Side-chain changes in a minibinder against 6-carboxy-5,6,7,8-tetrahydropterin synthase

The target was 6-carboxy-5,6,7,8-tetrahydropterin synthase from Ignavibacteriota.

Target sequence: MKIAKEFRWEMGHRLQCHKGKCYNLHGHSYKLLVEFSGGIEDNGMVLDYFDVKEIVGPIVEELDHAVIIYNKDTALLEAIKNLNSAHVVVNFESTAENLCRYFLKKIKEAKLPSNITDIMVKVYETENTYAEESVCLIDYSNHD

Starting binder sequence: DQNNEGKKFLVLVFLLKDGKFILMKEEGFDDKDEAERRARYLQEYYSKKDTEEEKYSAFFLKNV

The two are predicted to dock like this:
């Protein structure tokens, strides 16, 4: 059984290695779709969406009305680091693909209930453009 | 910059020139809607000054 919740935020970024419009600092109205797959528990739920909000909400809030900065983008980092404006420094270029990986990593760091088997995320930079990535939480190996 | 201490939001304008960002404006606001309107006005105003070598960006961001 699958459940999902959407999150939205405004964020500035740029792609340092990009040769087009993304080379300049610009913003998007982002959407995150988070999907949890698992068994239905005795309470009739896969995962309570209040718990989804408590897990994912703080991750999104840190990015909301902030600039995400690739740590090798020294030009942007130098411009922002001495300002009181909200920013997050990461070790990757902030493509939609890499943001998917970022969200999956952060969500996996939360202690999820054992009935949850899979997480899928979609990151939308526009109404009709997105990246998607999934992770399986179940290890089927015969290791002790 | 000192006049912005304690404001909830910062409206910033950057110029990207020669691979460097230059801070052109910094304005503090407590009201989110005022900050958004100001940033939108400045974006429209400065975008008219863009050239191939010189690009402007205007945002409002949380003040932390």
């Amino acid at each position: 059984m699958k459940i999902a919740k959407e999150f939205r935020w405004e964020m500035g970024h740029r792609l340092q290695c990009h040769k087009g419009k993304c080379y300049n600092l610009h913003g998007h109205s982002y959407k995150l779709l988070v999907e949890f797959s698992g068994g239905i528990e005795d309470n009739g739920m896969v995962l309570d969406y209040f718990d989804v909000k408590e897990i994912v909400g703080p991750i999104v809030e840190e990015l909301d009305h902030a600039v995400i900065i690739y740590n090798k983008d020294t030009a942007l980092l130098e411009a922002i680091k001495n300002l009181n404006s909200a920013h997050v420094v990461v070790n990757f270029e902030s493509t939609a693909e890499n943001l998917c990986r970022y969200f999956l990593k952060k969500i996996k760091e939360a202690k999820l209930p054992s009935n949850i088997t899979d997480i899928m995320v979609k990151v939308y930079e526009t109404e009709n453009t997105y990246a998607e990535e999934s992770v399986c939480l179940i290890d089927y190996s015969n290791h002790d | 910059d000192q006049n912005n201490e304690g404001k909830k939001f910062l409206v910033l304008v950057f110029l990207l020139k020669d691979g460097k960002f230059i801070l052109m404006k910094e304005e503090g606001f407590d009201d989110k809607d005022e900050a958004e309107r100001r940033a939108r006005y400045l974006q429209e105003y400065y975008s008219k000054k863009d050239t191939e070598e010189e690009k402007y960006s205007a945002f409002f961001l949380k003040n932390v």

All structures and binding effects described here were inferred by computation, and none was measured.

The first variant made two mutations in the starting binder, Glu36→His and Val64→Gln. Glu36, in the helix, had no lasting target contact, while the terminal Val64 shared a backbone hydrogen bond with target Asn84 and rested against Asn84 and Ala86. Predicted affinity rose, and this variant became the parent, the design on which further mutations were made and judged. Gln64 kept the hydrogen bond and the Ala86 contact, and His36 found no steady partner, so the contacts did not explain the gain.

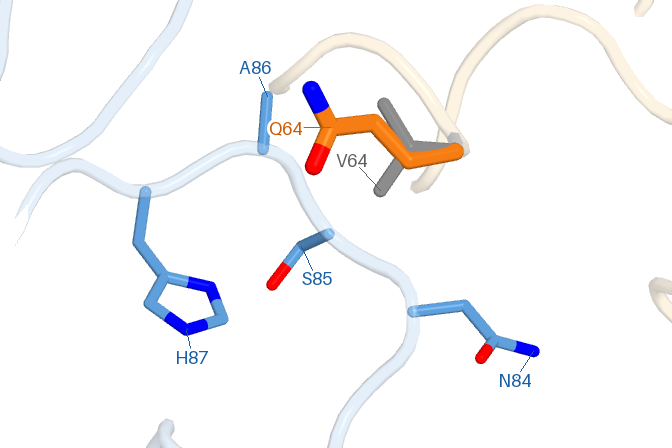
Val64→Gln, with the old side chain gray, the new one orange, and target Asn84, Ser85, Ala86 and His87 blue. Only one of the repeated predictions is pictured each time, with dashes for its possible hydrogen bonds; the text goes by what most predictions agree on, which may be fewer bonds.

Lys62→Asn altered the binder's third strand. Lys62 formed a salt bridge with target Glu61, hydrogen-bonded to the backbones of Glu61 and Asp64, and paired its own backbone with His65 and Ala86. The mutation was predicted to weaken binding greatly. No reliable bound arrangement emerged, but the short, neutral asparagine probably could not replace lysine's reach and charge.

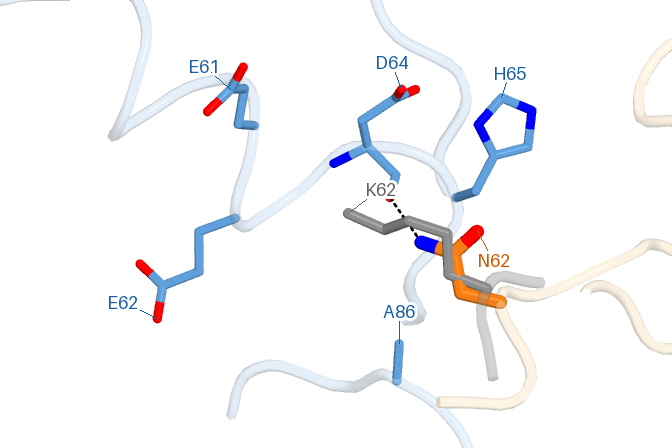
Lys62→Asn beside target Glu61, Asp64, His65 and Ala86.

Leu12→Ile, Phe21→Ser and Lys32→Ser came together. Phe21, on the second strand, lay against target Arg14, Leu25, Ala75, Leu76 and Ala79, whereas Leu12 only grazed target Leu83 and Ser85, and Lys32 target His65. This was a far poorer predicted binder, with no dependable placement on the target. Removing the ring from a largely nonpolar patch was the likeliest cause, although it was not tested alone.

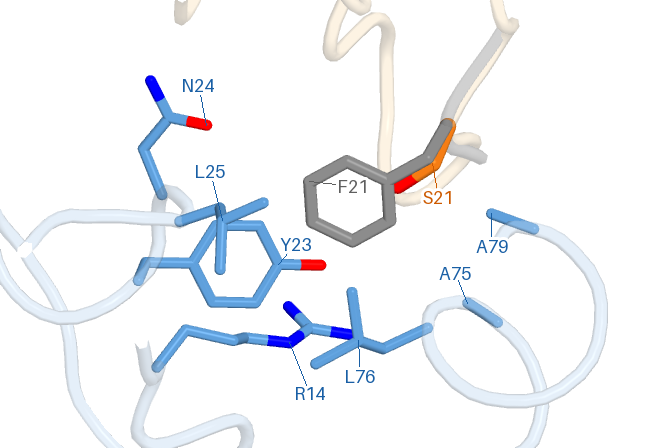
Phe21→Ser, overlaid on the parent's pose, with target Arg14, Leu25, Ala75, Leu76 and Ala79.

The next variant paired Phe14→His with Lys55→Arg. Phe14, on the first strand, contacted target Leu25 and Ile80, and Lys55, on the third, brushed target Asn24. Predicted affinity fell steeply, and the complex could not be modelled with confidence. A polar histidine may have suited those aliphatic partners badly, though the arginine could also have contributed.

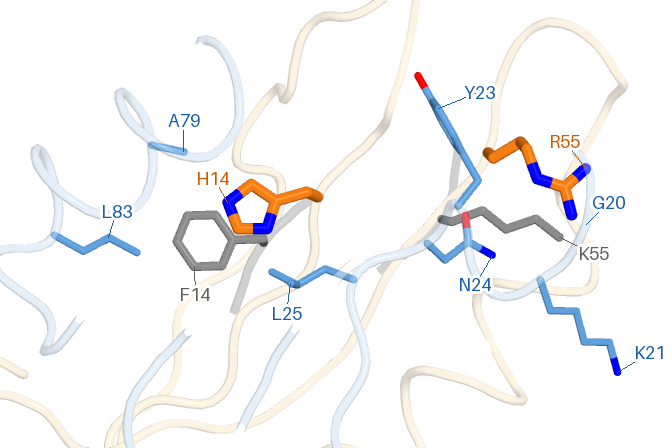
Phe14→His and Lys55→Arg near target Asn24, Leu25, Ala79 and Leu83.

Tyr56→Phe removed a hydroxyl from a third-strand residue whose backbone hydrogen-bonded to target Asn24. Predicted affinity stayed about the same, and the parent was retained. Phe56 made the same bond, as expected for an interaction that did not involve the hydroxyl.

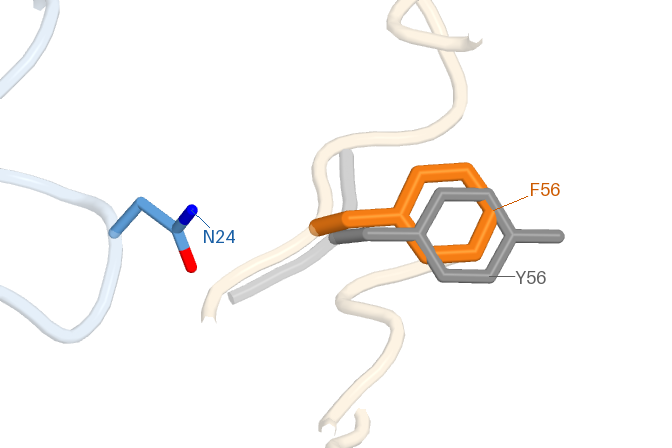
Tyr56→Phe beside target Asn24.

Farther along that strand, Phe60→Val replaced a ring that leaned on target His65. The variant outperformed the parent in silico and took its place. Val60 still touched target His65, which now also met binder Phe9 and hydrogen-bonded to binder His36. Binder Ser57 gained a hydrogen bond to the target's Leu25 backbone, while Tyr56 lost its bond to target Asn24. Valine favors strands, and its smaller size may have let neighboring side chains settle around the target histidine.

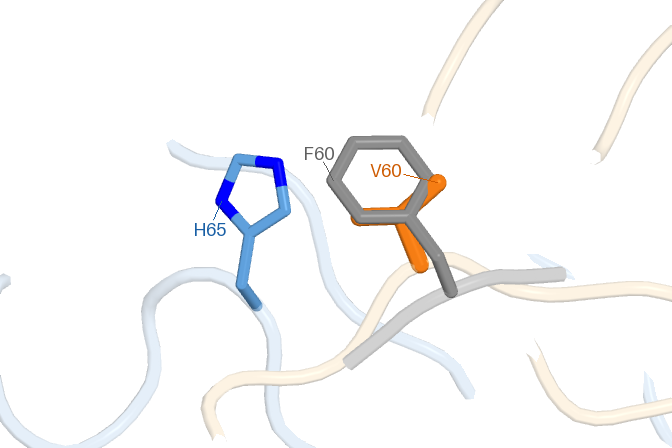
Phe60→Val beside target His65.

Ala58→Val, Phe59→Leu and Asn63→Arg followed. In the third strand, Ala58 had no regular partner and Phe59 covered target Gly12, Leu25 and His26; in the tail, Asn63 skimmed target Asn84. The combination was predicted to strengthen binding and became the parent. The new residues had the same contacts as the old. Elsewhere in the binder, Tyr56 regained its bond to target Asn24, Ser57 traded its hydrogen bond for packing against target Leu25, and Lys62 stopped packing against target Ala86. Leucine may have fitted the site more comfortably, but its contribution was not isolated.

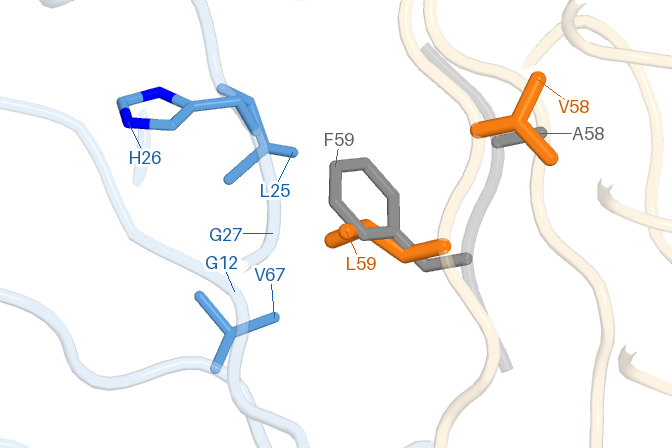
Phe59→Leu and Ala58→Val with target Gly12, Leu25, His26, Gly27 and Val67.

Lys55→Tyr, Ser57→Thr and Leu61→Phe all lay in the third strand. Lys55 scarcely reached target Asn24, Ser57 touched target Leu25, and Leu61 nestled among target His65, Ala66, Val67 and Ser85. The variant underperformed badly in silico and yielded no trustworthy complex. Phenylalanine may have been too bulky for the leucine's site, with the other mutations possibly adding to the damage.

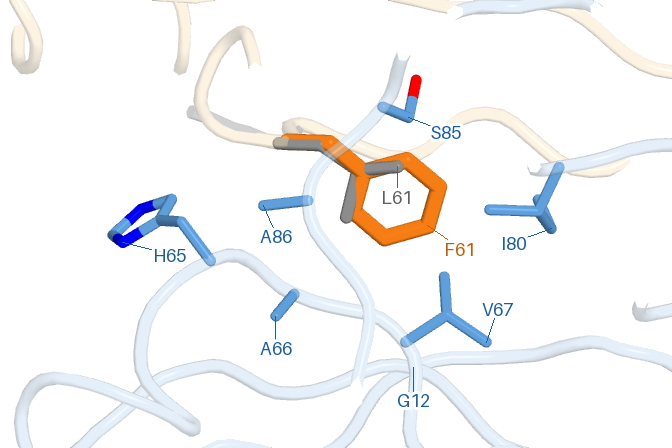
Leu61→Phe among target His65, Ala66, Val67 and Ser85.

Lys62→Glu reversed the charge of the side chain that bonded to the backbones of target Glu61 and Asp64. The result was a poorer predicted binder. The glutamate kept the backbone pairing with target His65 and Ala86 but lost the bonds to Glu61 and Asp64, and neither it nor binder Leu61 packed against His65 any longer. A carboxylate cannot donate hydrogen bonds to carbonyls, which probably accounted for the loss. Why it cost less than asparagine was unclear.

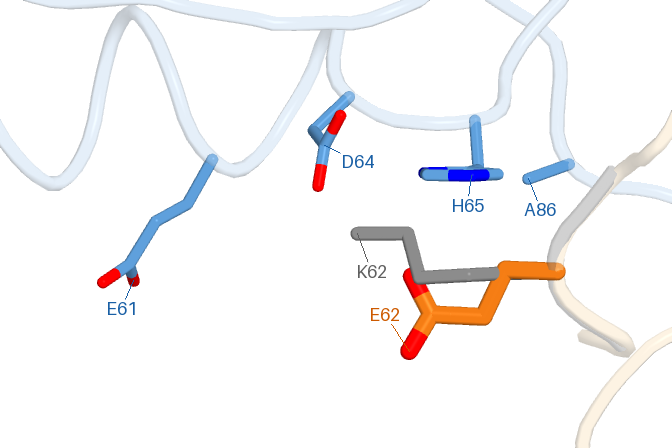
Lys62→Glu with target Glu61, Asp64, His65 and Ala86.

Another variant combined Lys55→Arg, Leu59→Phe and Leu61→Glu. Lys55 lay at the fringe near target Asn24, Leu59 met target Gly12, Leu25 and His26, and Leu61 occupied the site around target Ala66 and Val67. Predicted affinity dropped sharply, leaving the binding geometry uncertain. Since earlier parents had tolerated Phe59, burying a charge at position 61 was the more plausible culprit, although Arg55 could not be excluded.

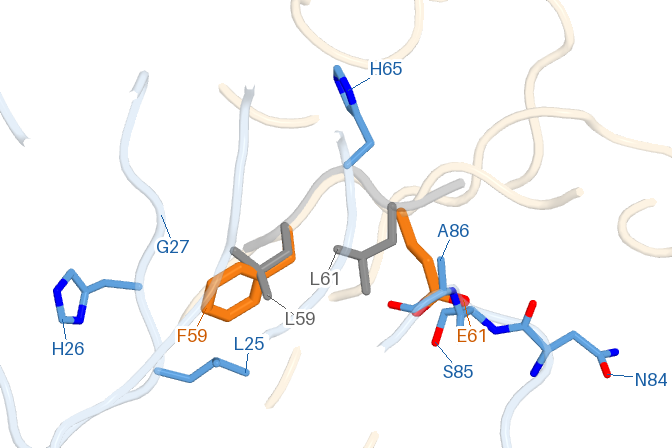
Leu61→Glu and Leu59→Phe, overlaid on the parent's pose, with target Leu25, His26, His65 and Ser85.

Tyr56→Ser, Ser57→Phe and Val60→Asn changed residues that contacted target Asn24, Leu25 and His65, respectively. Together they were predicted to weaken binding severely. Ser56 lost the backbone bond, while Asn60 still touched target His65. Phe57 spread over target Asn24 and Leu25, as binder Phe14 lost Leu25 and binder Leu16 lost target Tyr23 and Asn24. The new ring may therefore have crowded out the first strand's packing.

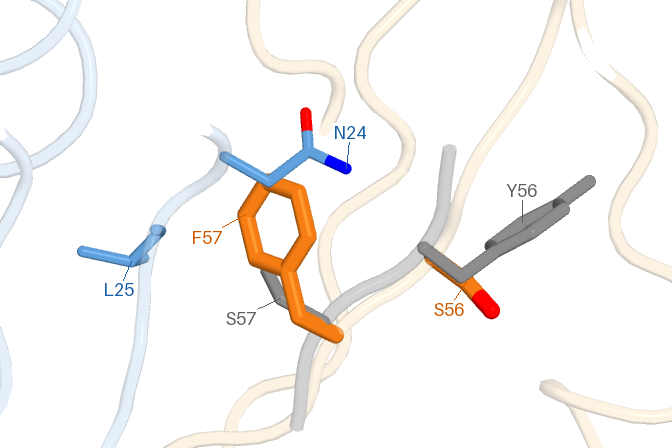
Ser57→Phe and Tyr56→Ser beside target Asn24 and Leu25.

The first two strands received Phe9→Leu, Phe14→Ser and Leu23→Val. In the parent, Phe9 touched target His65, Phe14 spanned target Leu25, Ile80 and Leu83, and Leu23 met target Leu83. This variant was a much poorer predicted binder. Val23 kept its contact, but Leu9 had no steady partner and Ser14 hardly reached target Leu25. Binder Leu10, Tyr56 and Leu61 also lost contacts. Like the histidine variant, this suggested a need for a large nonpolar residue at position 14, though neither changed that position alone.

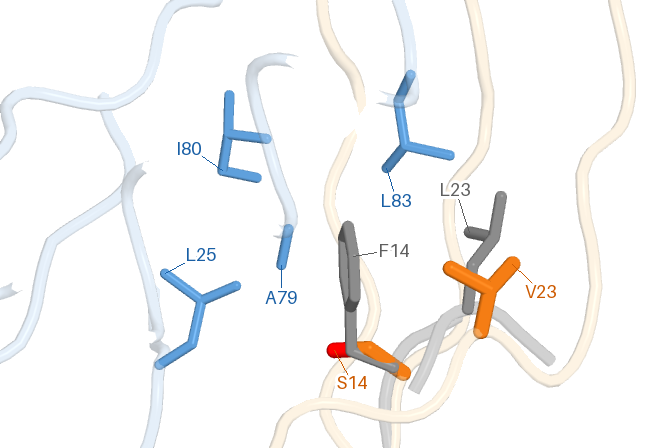
Phe14→Ser and Leu23→Val with target Leu25, Ala79, Ile80 and Leu83.

Next came Tyr56→Gln, Leu61→Val and Lys62→Trp. Tyr56 bonded to target Asn24, Leu61 reached target Val67 and its neighbors, and Lys62 engaged the target backbone at Glu61 and Asp64. A large fall in predicted affinity followed. Gln56 only grazed Asn24, Val61 no longer reached Val67, and Trp62 kept the bond to Asp64 but not to Glu61. Binder Phe21 also lost target Ala79. These losses may have added up.

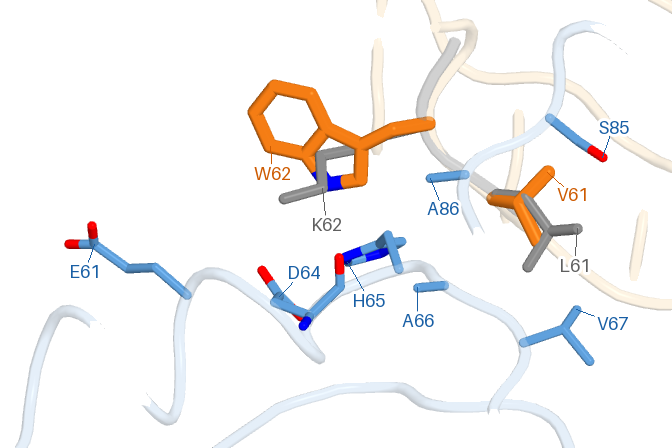
Lys62→Trp and Leu61→Val with target Glu61, Asp64, His65 and Val67.

Leu10→Ser and Val60→Arg replaced a first-strand leucine lying on target Asn84 and Ser85 and the valine beside target His65. The pair underperformed the parent in silico. Ser10 kept only a glancing contact with Ser85. Arg60 hydrogen-bonded to His65, but binder His36 lost its own bond there, and binder Leu23 parted from target Leu83. The new polar contact apparently did not make up for the lost packing.

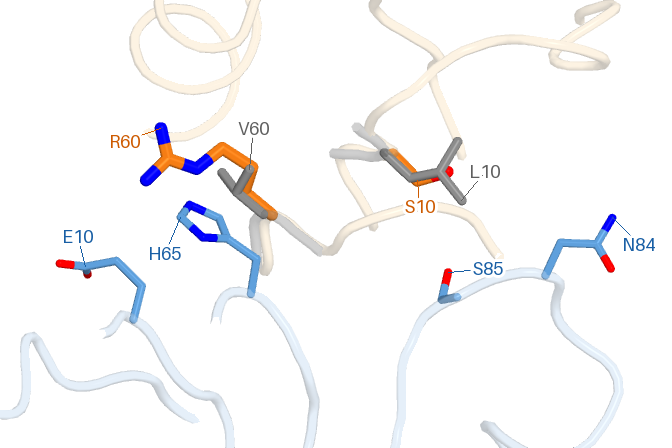
Val60→Arg and Leu10→Ser with target Glu10, His65, Asn84 and Ser85.

Val58→Ala restored the starting residue at a position without a persistent target contact. Predicted binding was essentially unchanged, so the parent kept valine. Ala58 likewise had no partner, suggesting that the earlier gain owed more to Leu59, Arg63 or both.

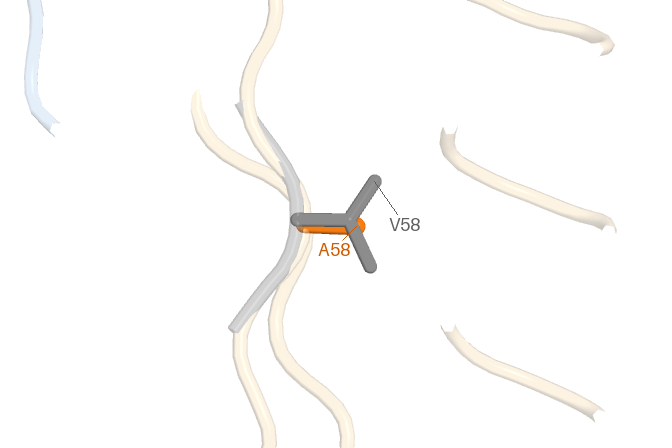
Val58→Ala, with no target residue near enough to be drawn.

His36→Tyr, Leu61→Phe and Gln64→Val were made together. His36 hydrogen-bonded to target His65, Leu61 sat against target His65, Ala66, Val67 and Ser85, and Gln64 contacted target Asn84 and Ala86. Predicted affinity fell far below the parent's, and no clear binding mode emerged. Val64 had been tolerated in the starting design, whereas Phe61 again accompanied a large loss, pointing to crowding at that site without proving it.

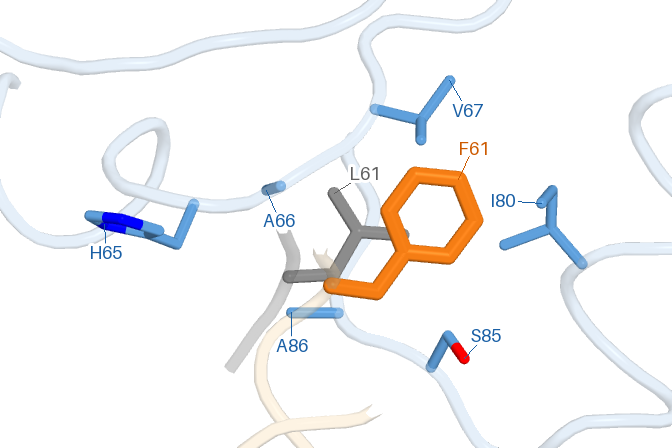
Leu61→Phe with target His65, Ala66, Val67, Ile80 and Ser85.

Phe14→Glu, His36→Leu and Leu61→Ser altered the ring on target Leu25, Ile80 and Leu83, the hydrogen bond to target His65, and the leucine beside target Val67. In silico, the variant underperformed by a wide margin. It could not be placed reliably, probably because two nonpolar anchors had become polar at once.

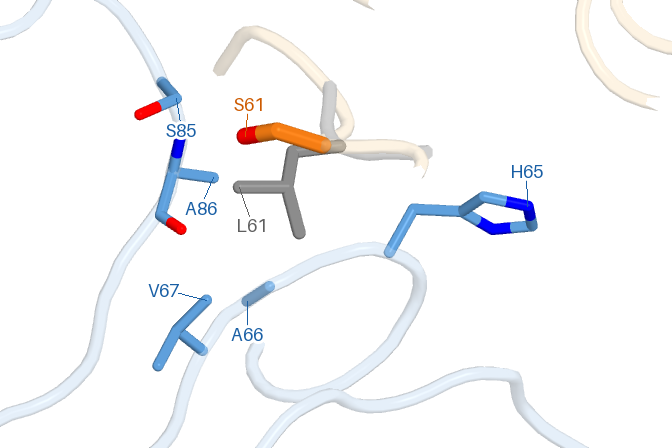
Leu61→Ser, overlaid on the parent's pose, with target His65, Ala66, Val67 and Ser85.

His36→Ser and Lys62→Arg changed the helix residue bonded to target His65 and the lysine bonded to the target's Glu61 and Asp64 backbones. Predicted affinity held roughly level, and the parent stayed. Ser36 made no steady contact. Arg62 preserved the backbone pairing and bonded to the backbones of target Glu62 and Asp64. Another long, positive donor thus seemed able to stand in for lysine, and the His36 bond was either dispensable or compensated.

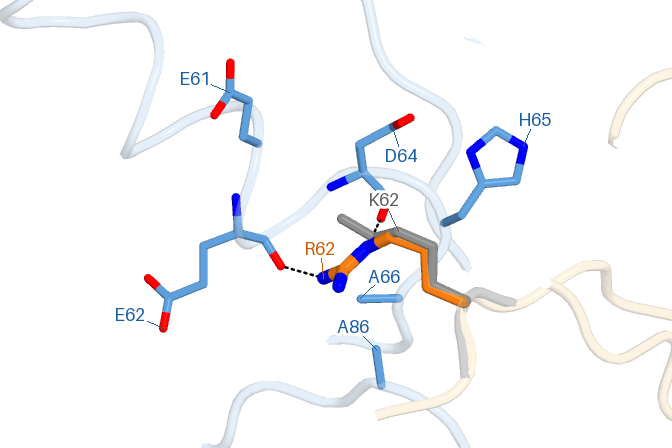
Binder Lys62→Arg with target Glu61, Glu62, Asp64, His65 and Ala86.

Leu16→Phe, Phe21→Leu and Ser57→Glu each affected a different strand. Leu16 lay on target Tyr23 and Asn24, Phe21 on target Arg14, Leu25, Ala75, Leu76 and Ala79, and Ser57 on target Leu25. The mutations were predicted to weaken binding drastically, and the modelled complex was too uncertain to interpret. Redistributing bulk and adding a charge around target Leu25 may have spoiled the fit, but no single mutation could be blamed.

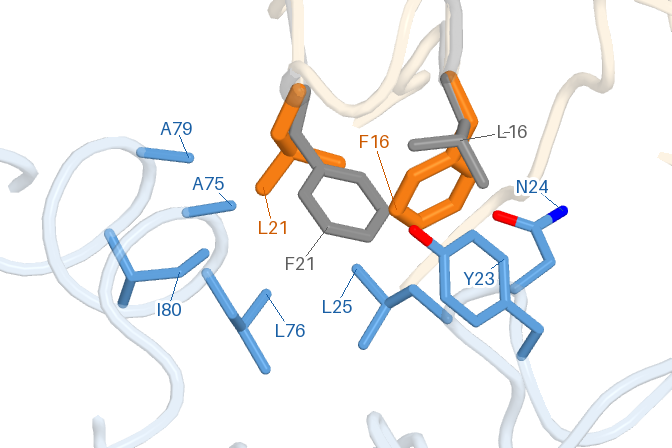
Phe21→Leu and Leu16→Phe, overlaid on the parent's pose, with target Tyr23, Asn24, Leu25, Leu76 and Ala79.

The best design overall carried Glu36→His, Ala58→Val, Phe59→Leu, Phe60→Val, Asn63→Arg and Val64→Gln. It was a far better predicted binder than the start, with a confidently modelled interface.

Final binder sequence: DQNNEGKKFLVLVFLLKDGKFILMKEEGFDDKDEAHRRARYLQEYYSKKDTEEEKYSVLVLKRQ

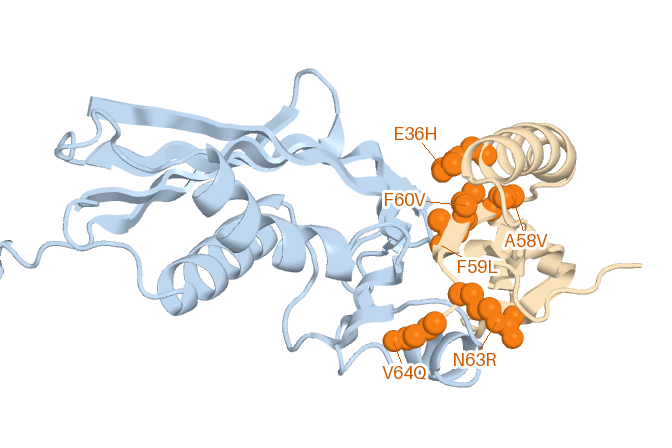
The whole final complex, with the target pale blue, the binder pale orange, and side chains that differ from the start as orange spheres.

The predictions favored a binder with large nonpolar side chains, Phe14 and Phe21, over target Leu25 and the helix bearing Leu76, Ala79 and Ile80. They also favored leucine at binder position 61, against target Ala66 and Val67. Every variant that altered one of these residues fared far worse, although each carried other mutations too. At binder position 62, where single mutations gave more direct evidence, they favored a long, positive hydrogen-bond donor, lysine or apparently arginine, with its backbone paired to target His65 and Ala86.

Around these anchors, the predictions preferred valine to phenylalanine at binder position 60 and, less certainly, favored leucines at 10, 16 and 59 and a small residue at 57. Positions 56 and 58 tolerated conservative changes. The changes to avoid, on this computed evidence, were polar or smaller residues at 14 and 21, larger, shorter or polar residues at 61, bulk at 57, and loss of the long, positive side chain at 62.